# Nanobody substitutions against a helix-turn-helix domain-containing protein

Target, a helix-turn-helix domain-containing protein from the Terrabacteria group: MSTTMNPEKRRAELAHFLRNRRSRLAPTQVGLPEAGRRRTPGLRREEVATLANVSVTWYTWLEQGRDIKVSVPVLEGIGRCIIVP

Starting nanobody (both chains are numbered sequentially): QVQLVESGGGSVQAGGSLRLSCAASGSISSITTMGWFRQAPGKEREGVAALLTRIGFPYYADSVKGRFTVSLDNAKNTVYLQMNSLKPEDTALYYCAASRELPYYLLDEEEYDYWGQGTQVTVSA

Predicted structure:
């Protein structure tokens, strides 16, 4: 009944959240070796995708706010990457 | 089976703050999403906030964005709703809810499987 829901807005907010969270993580916080110098702070999309066991293309679509299906195992994988103990 | 127990409700004057708690117990490993809903007298129950618990993503109804914050304490299996700058129109019975499947519409009550009994919030002018 409520019409306050907006799927595009929810997807955009999730995309922004994910990008923001990965941009704040150092590789060592998620079990990656400390690389020498890095040109960009935070994790790259490829690194999150690898750690979460998804394709880089799929993860990129998620961060672009596309309407794609997200399974529970994928959520767990992403969570391990972006929610540091 | 999942049990949800809300607490922290009460009466405050407009401009005040309250923090609601929702302690989850039972078969909680299957839960993907926690939500807060509210029902004011004479109105339909409406979604207030939701949290994708596995990634910590919060989502809010427009009417509460910027004033309310949802968060999770994993160690206690407890979700919080911090309510700031309360207004009389926030007066309602507040419910905690949980879903096993990932909701497509995060604030749609029909997507939630488990419900608490509710805690009353009353905001006076």
């Amino acid at each position: 009944m409520s019409t306050t829901m907006n799927p595009e807005k929810r997807r955009a907010e999730l995309a922004h959240f994910l990008r923001n969270r990965r941009s704040r993580l150092a590789p060592t916080q998620v079990g990656l070796p400390e690389a020498g110098r890095r040109r960009t702070p935070g994790l790259r999309r490829e690194e999150v995708a690898t750690l979460a066991n998804v394709s880089v293309t799929w993860y990129t679509w998620l961060e672009q706010g596309r309407d794609i299906k997200v399974s529970v195992p994928v959520l767990e994988g992403i969570g391990r990457c972006i929610i540091v103990p | 089976q999942v049990q949800l127990v809300e607490s922290g409700g009460g009466s405050v004057q407009a401009g005040g703050s309250l923090r609601l708690s929702c302690a989850a117990s039972g078969s909680i490993s299957s839960i993907t999403t926690m939500g807060w809903f509210r029902q004011a007298p004479g109105k339909e129950r409406e979604g207030v906030a939701a949290l994708l618990t596995r990634i910590g993503f919060p989502y809010y109804a427009d009417s509460v964005k910027g004033r309310f914050t949802v968060s999770l304490d994993n160690a206690k299996n407890t979700v919080y709703l911090q309510m700031n700058s309360l207004k009389p129109e926030d007066t309602a019975l507040y419910y905690c809810a949980a879903s096993r499947e990932l909701p497509y519409y995060l604030l749609d009550e029909e997507e939630y499987d488990y419900w608490g009994q509710g805690t009353q919030v009353t905001v006076s002018a």

All structures and binding effects here are inferred by computation, and none has been measured.

## L52I/Y104D

Binder Leu52 in CDR2 has no stable contact. Tyr104 in CDR3 rests on target Pro7 and hydrogen-bonds to Asp67 and, through backbone, to Arg10.

The predicted effect is neutral, and the starting design remains the baseline. Ile52 reaches target Leu75, while binder Leu102 leaves it. Asp104 forms a salt bridge with target Arg10 but sits near the like-charged Asp67, so gains and losses may cancel.

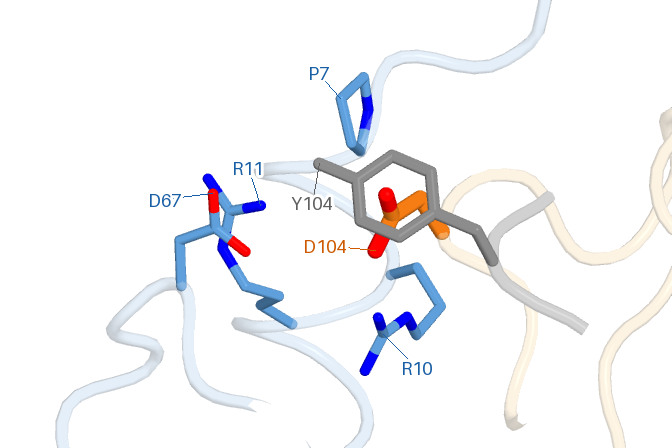
Y104D beside target Pro7, Arg10, Arg11 and Asp67, with the old side chain gray, the new one orange and target residues blue. Only one of the repeated predictions is pictured each time, with dashes for its possible hydrogen bonds; some don't hold up in repeat predictions, and the text doesn't count them.

## F57S/L107V

Binder Phe57 in CDR2 lies against target Glu13, Leu14 and Phe17, and Leu107 in CDR3 touches target Met5.

This variant ranks far lower, with no reliable binding mode. Replacing an aromatic ring with a small polar group probably leaves the hydrophobic helix face uncovered, although Val107 may also contribute.

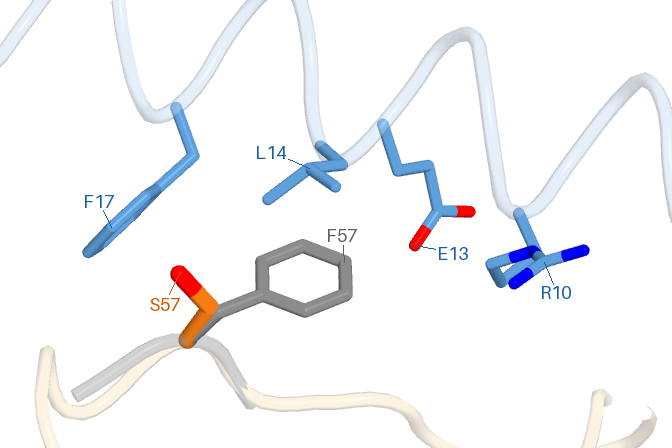
F57S superposed on the baseline pose, with target Arg10, Glu13, Leu14 and Phe17.

## R54E/I55F/G56K

In CDR2, Arg54 contacts target Leu75 and forms a salt bridge with Glu76. Ile55 meets target Leu75 and Ile78, while Gly56 grazes Phe17 and Ile83.

The combination is computed to be strongly unfavorable, and its placement is uncertain. Glu54 would face another acid, and the larger Phe55 and charged Lys56 may suit the nearby nonpolar surface poorly.

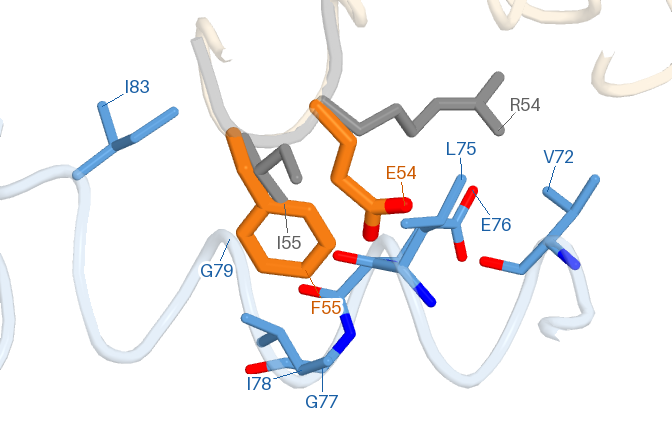
I55F and R54E superposed on the baseline pose, near target Leu75, Glu76 and Ile78.

## G56T/Y105I/L107P

Binder Gly56 skims target Phe17 and Ile83. In CDR3, Tyr105 contacts target Pro7 and Leu107 contacts Met5.

The variant ranks about level with the baseline and is not kept. The pose shifts: Ile105 meets target Leu14, Thr56 makes only glancing contacts and Pro107 has no steady partner. A new salt bridge from binder Asp108 to target Arg10 may help offset the contacts lost at Pro7 and Met5.

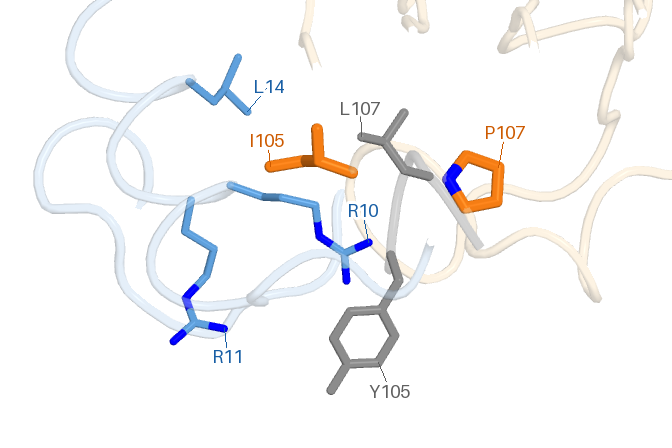
Y105I and L107P near target Arg10, Arg11 and Leu14, with the old binder superposed on the new pose.

## T32I/R54K/Y104D

Thr32 in CDR1 only brushes target Val72. Binder Arg54 engages target Leu75 and Glu76, and Tyr104 engages Pro7, Arg10 and Asp67.

The predicted effect is positive, and all three substitutions enter the baseline. Ile32 covers target Val72 and Leu75, and Lys54 preserves the Glu76 salt bridge. Asp104 pairs with target Arg10 and still touches Pro7, though Asp67 remains close. Better hydrophobic coverage is a plausible source of the gain, but no substitution is isolated.

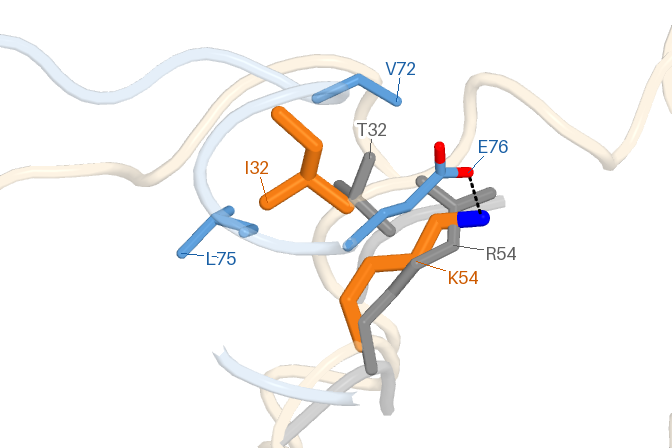
R54K and T32I beside target Val72, Leu75 and Glu76.

## L52V/F57L

Binder Leu52 now touches target Leu14, which Phe57 also contacts along with Glu13 and Phe17.

The pair is computed to be markedly unfavorable. Val52 has no stable partner, Leu57 keeps target Leu14 and Phe17 but loses Glu13, and binder Pro58 leaves Phe17. Both replacements are hydrophobic, which suggests that reach and shape matter too.

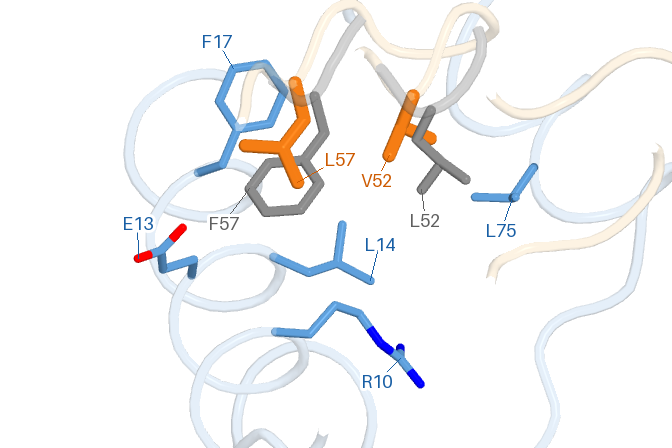
F57L and L52V with target Glu13, Leu14, Phe17 and Leu75.

## K54L/P103V

Binder Lys54 lies along target Leu75 and pairs with Glu76. Pro103 in CDR3 makes a backbone hydrogen bond to target Arg10.

The ranking is essentially unchanged, so the baseline stands. Leu54 still touches target Leu75 and Glu76, without the salt bridge, and Val103 makes no lasting contact. The charge pair appears dispensable here, perhaps because nonpolar contact compensates.

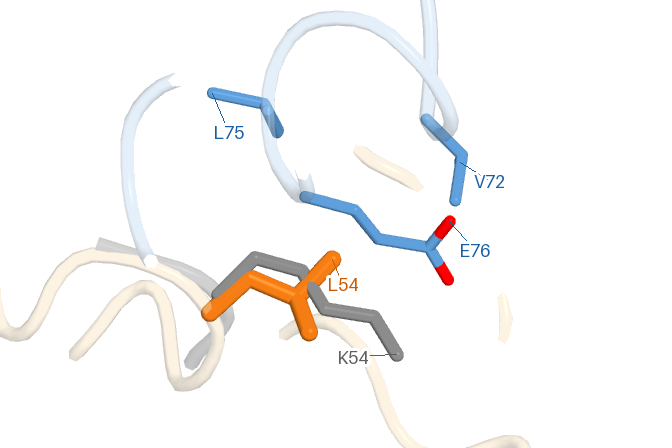
K54L next to target Val72, Leu75 and Glu76.

## L106I/L107F

In CDR3, Leu106 rests against target Arg10, while Leu107 has no steady partner in this baseline.

This variant ranks higher and becomes the baseline. Ile106 keeps target Arg10 and adds Met5, which Phe107 also contacts. Binder Tyr59 gains a hydrogen bond to the backbone of target Arg10. Enclosing the flexible, nonpolar methionine side chain probably helps, though the credit belongs to the pair.

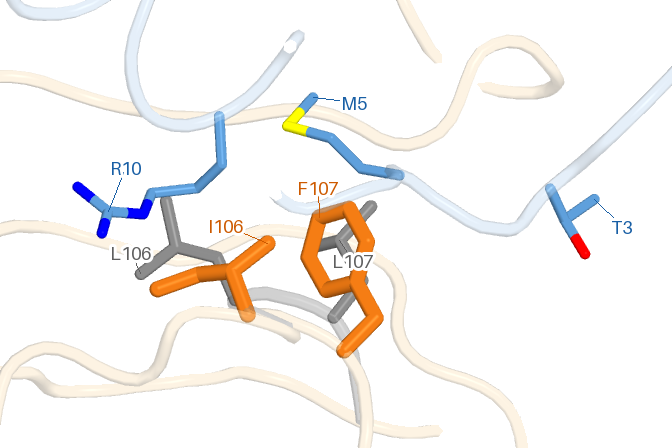
L106I and L107F with target Thr3, Met5 and Arg10.

## F57W/Y105F

Binder Phe57 covers target Glu13, Leu14 and Phe17, and Tyr105 sits against Pro7.

The predicted effect is strongly negative, with no dependable model of the complex. Both positions stay aromatic, but tryptophan may be too large for the site at 57. A cost from losing the Tyr105 hydroxyl cannot be excluded.

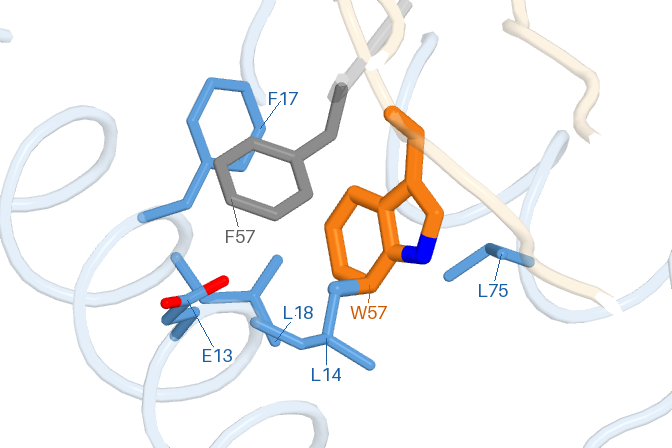
F57W among target Glu13, Leu14, Phe17, Leu18 and Leu75.

## I32Y/Y105R/I106S

Binder Ile32 contacts target Ser71, Val72 and Leu75. Tyr105 touches target Pro7, and Ile106 spans Met5 and Arg10.

The variant ranks much lower, and the pose moves. Tyr32 keeps target Val72 and hydrogen-bonds to Glu76, while binder Lys54 loses its salt bridge there. Arg105 has no stable contact and Ser106 only grazes target Arg10. The new hydrogen bond apparently cannot repay the lost nonpolar contacts.

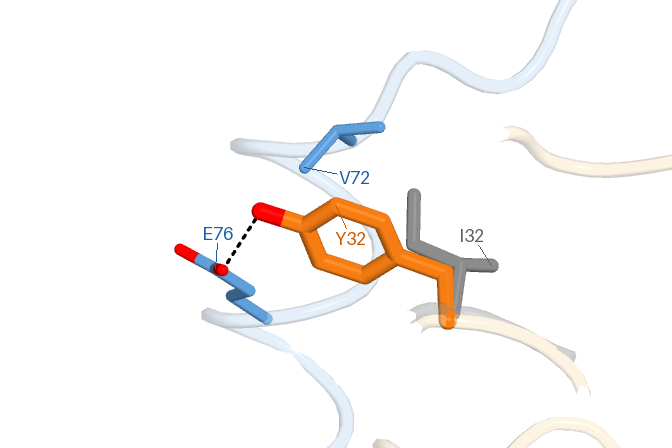
I32Y beside target Val72 and Glu76, with the old binder superposed on the new pose.

## K54V/D104W/Y105M

Binder Lys54 engages target Leu75 and Glu76. Asp104 forms salt bridges with target Arg10 and Arg11 near Asp67 and, like Tyr105, touches Pro7.

These substitutions are computed to be highly unfavorable, leaving the binding mode unresolved. Since Leu54 was tolerated, losing the lysine's charge seems an insufficient explanation. Valine's short reach, or a bulky tryptophan replacing the arginines' partner, may matter more.

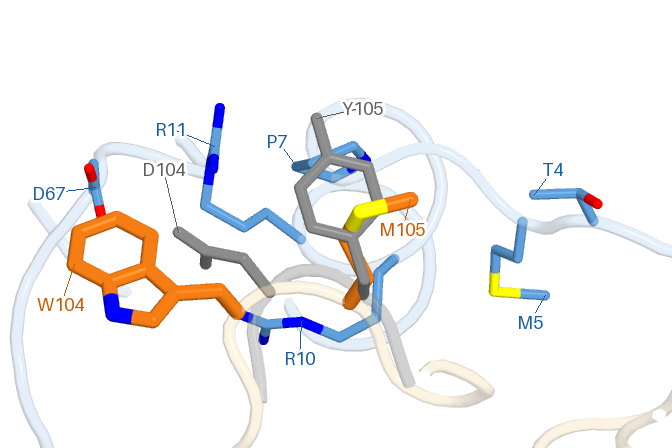
D104W and Y105M superposed on the baseline pose, near target Pro7, Arg10, Arg11 and Asp67.

## K54H/Y59E/F107S

Binder Lys54 pairs with target Glu76, and Phe107 touches Met5. Tyr59 in CDR2 contacts target Met5, Arg10 and Glu13 and hydrogen-bonds to the Arg10 backbone.

The result is a much lower ranking. His54 retains its contacts without the salt bridge, and Ser107 leaves target Met5. Glu59 gains a salt bridge to target Arg10 but loses the hydrogen bond and Glu13. Framework Asp62 and Lys65 also lose their salt bridges to target Lys9 and Glu13, and these combined losses probably outweigh the gain.

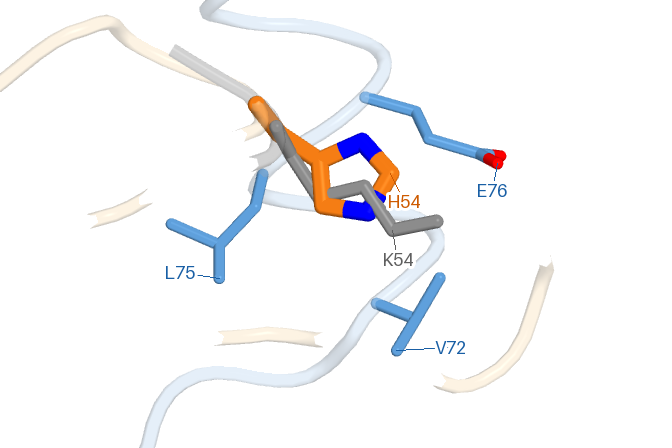
K54H with target Val72, Leu75 and Glu76.

## F57M/I106T

Binder Phe57 lies across target Glu13, Leu14 and Phe17, and Ile106 bridges Met5 and Arg10.

The predicted effect is negative. Met57 reaches the same target residues, whereas Thr106 keeps Met5 but loses Arg10. A flexible chain may fit less snugly than the ring, and the smaller, more polar threonine probably covers less surface.

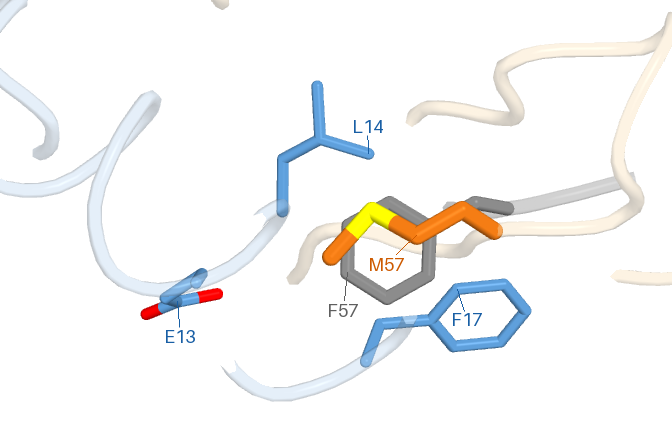
F57M against target Glu13, Leu14 and Phe17.

## I32L/L52F/Y59F

Binder Ile32 meets target Ser71, Val72 and Leu75, and Leu52 touches Leu14 and Leu75. Tyr59 contacts target Met5, Arg10 and Glu13, with a hydrogen bond to the Arg10 backbone.

This variant falls far lower in the ranking and cannot be placed reliably. Phe59 lacks the hydrogen-bonding hydroxyl, Phe52 may crowd the target leucines, and Leu32 branches differently. Their effects cannot be separated.

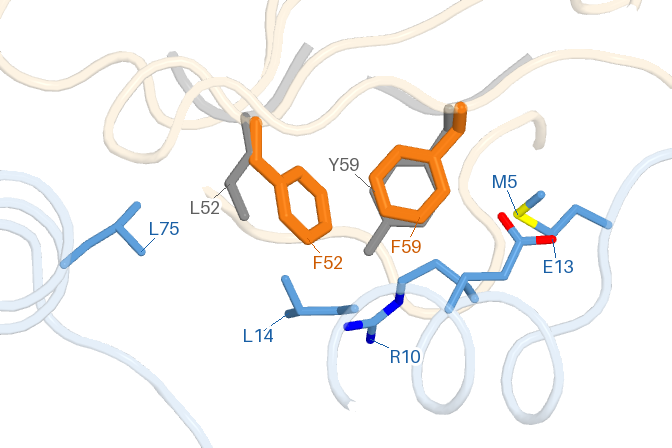
Y59F and L52F with target Met5, Arg10, Glu13, Leu14 and Leu75.

## Y59L/L102N/P103M

All three binder residues engage target Arg10. Tyr59 and Pro103 hydrogen-bond to it, and Leu102 in CDR3 touches both it and Val70.

The set is computed to be very unfavorable, and no trustworthy pose emerges. Removing the tyrosine ring, making 102 polar and releasing proline's backbone constraint could each disturb the fit around the arginine.

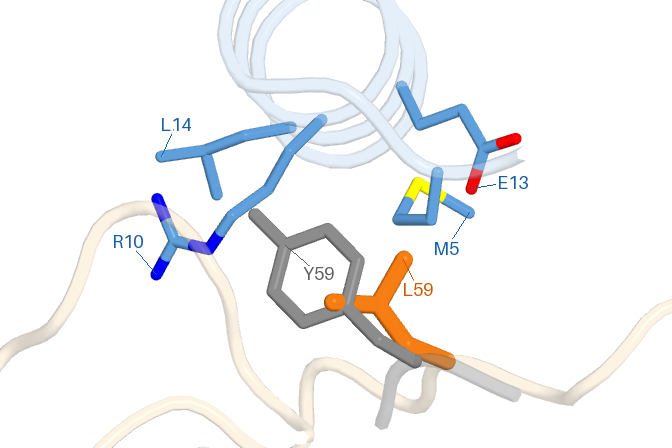
Y59L near target Met5, Arg10, Glu13 and Leu14.

## I55V/Y59G

Binder Ile55 touches target Ile78, while Tyr59 spans Met5, Arg10 and Glu13.

The predicted effect is sharply negative, and the docking is uncertain. Val55 is only one carbon smaller, whereas Gly59 removes a whole side chain. Position 59 is the likelier cause, consistent with the other variants that replace this tyrosine.

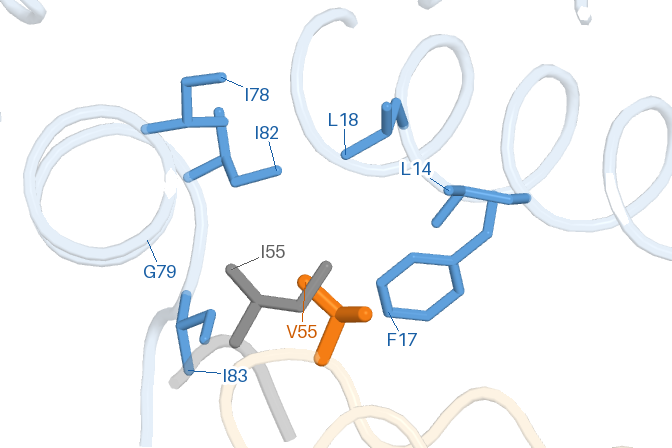
I55V among target Leu14, Phe17, Ile78 and Ile82.

## I55W/F57V

In CDR2, Ile55 contacts target Ile78, and Phe57 contacts Glu13, Leu14 and Phe17.

The variant ranks far lower, without a credible binding geometry. Trp55 may overfill the space beside target Ile78, while Val57 is probably too short to replace the ring.

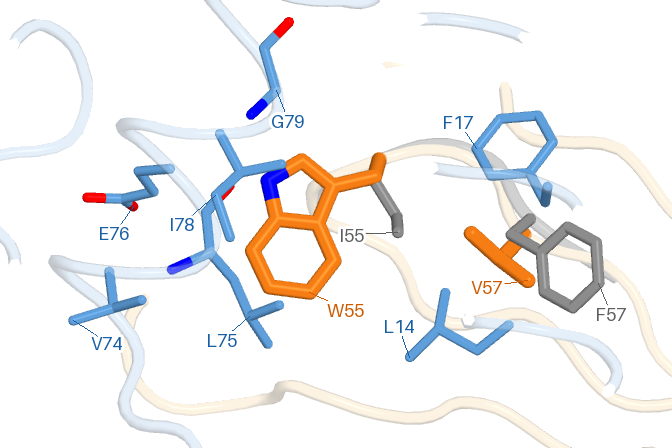
I55W and F57V superposed on the baseline pose, near target Leu14, Phe17, Leu75 and Ile78.

## G56L/E110K

Neither Gly56 in CDR2 nor Glu110 in CDR3 has a steady target contact in this baseline.

The pair is computed to be favorable, and both substitutions are kept. Leu56 reaches target Ile83, plausibly extending the hydrophobic interface. Lys110 has no stable partner, so contacts do not explain any contribution it makes.

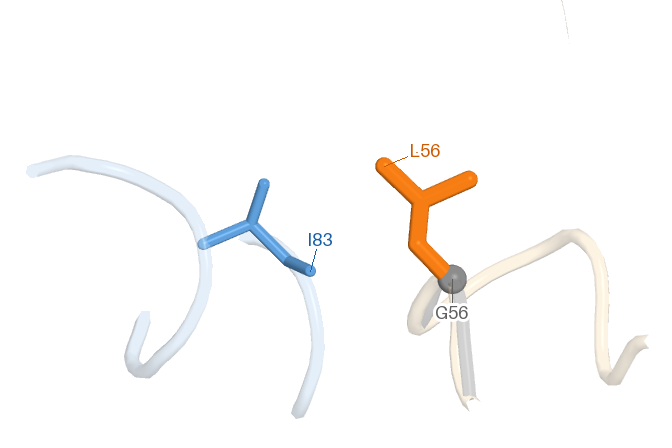
G56L beside target Ile83.

## The final design and what the predictions favor

The best design carries T32I/R54K/G56L/Y104D/L106I/L107F/E110K. It ranks far higher than the start, and its interface is predicted with confidence.

Final sequence: QVQLVESGGGSVQAGGSLRLSCAASGSISSIITMGWFRQAPGKEREGVAALLTKILFPYYADSVKGRFTVSLDNAKNTVYLQMNSLKPEDTALYYCAASRELPDYIFDEKEYDYWGQGTQVTVSA

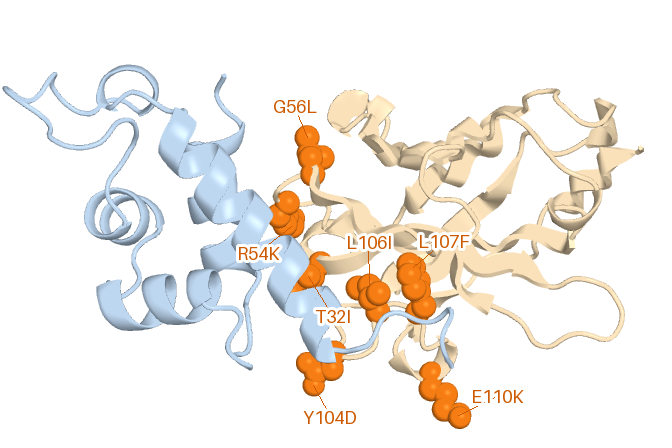
The final complex, with the target pale blue, the binder pale orange and side chains that differ from the start as orange spheres.

The predictions favor well-fitted hydrophobic coverage of the target's helices: Phe57 over Leu14 and Phe17, and aliphatic side chains at binder 32, 52, 55 and 56 against Val72, Leu14, Leu75, Ile78 and Ile83. Position 54 suits a side chain that reaches along target Leu75 and Glu76. Lysine adds a salt bridge there, but leucine appears tolerated.

Around target Arg10, the favored arrangement combines the ring and hydrogen bond of Tyr59, contacts from Leu102 and Pro103, and an acid at 104. Binder Tyr105 covers target Pro7, while Ile106 and Phe107 enclose Met5. Binder Asp62, Lys65 and Glu101 add salt bridges to target Lys9, Glu13 and Lys69, although these positions were never varied.

The predictions argue against replacing Phe57 or Tyr59, since every variant that does so ranks lower. They also disfavor large aromatics at 32, 52 and 55, an acid facing target Glu76, and small polar residues at 106 or 107. Each of these warnings rests on combined substitutions, so the role of any single position remains an inference.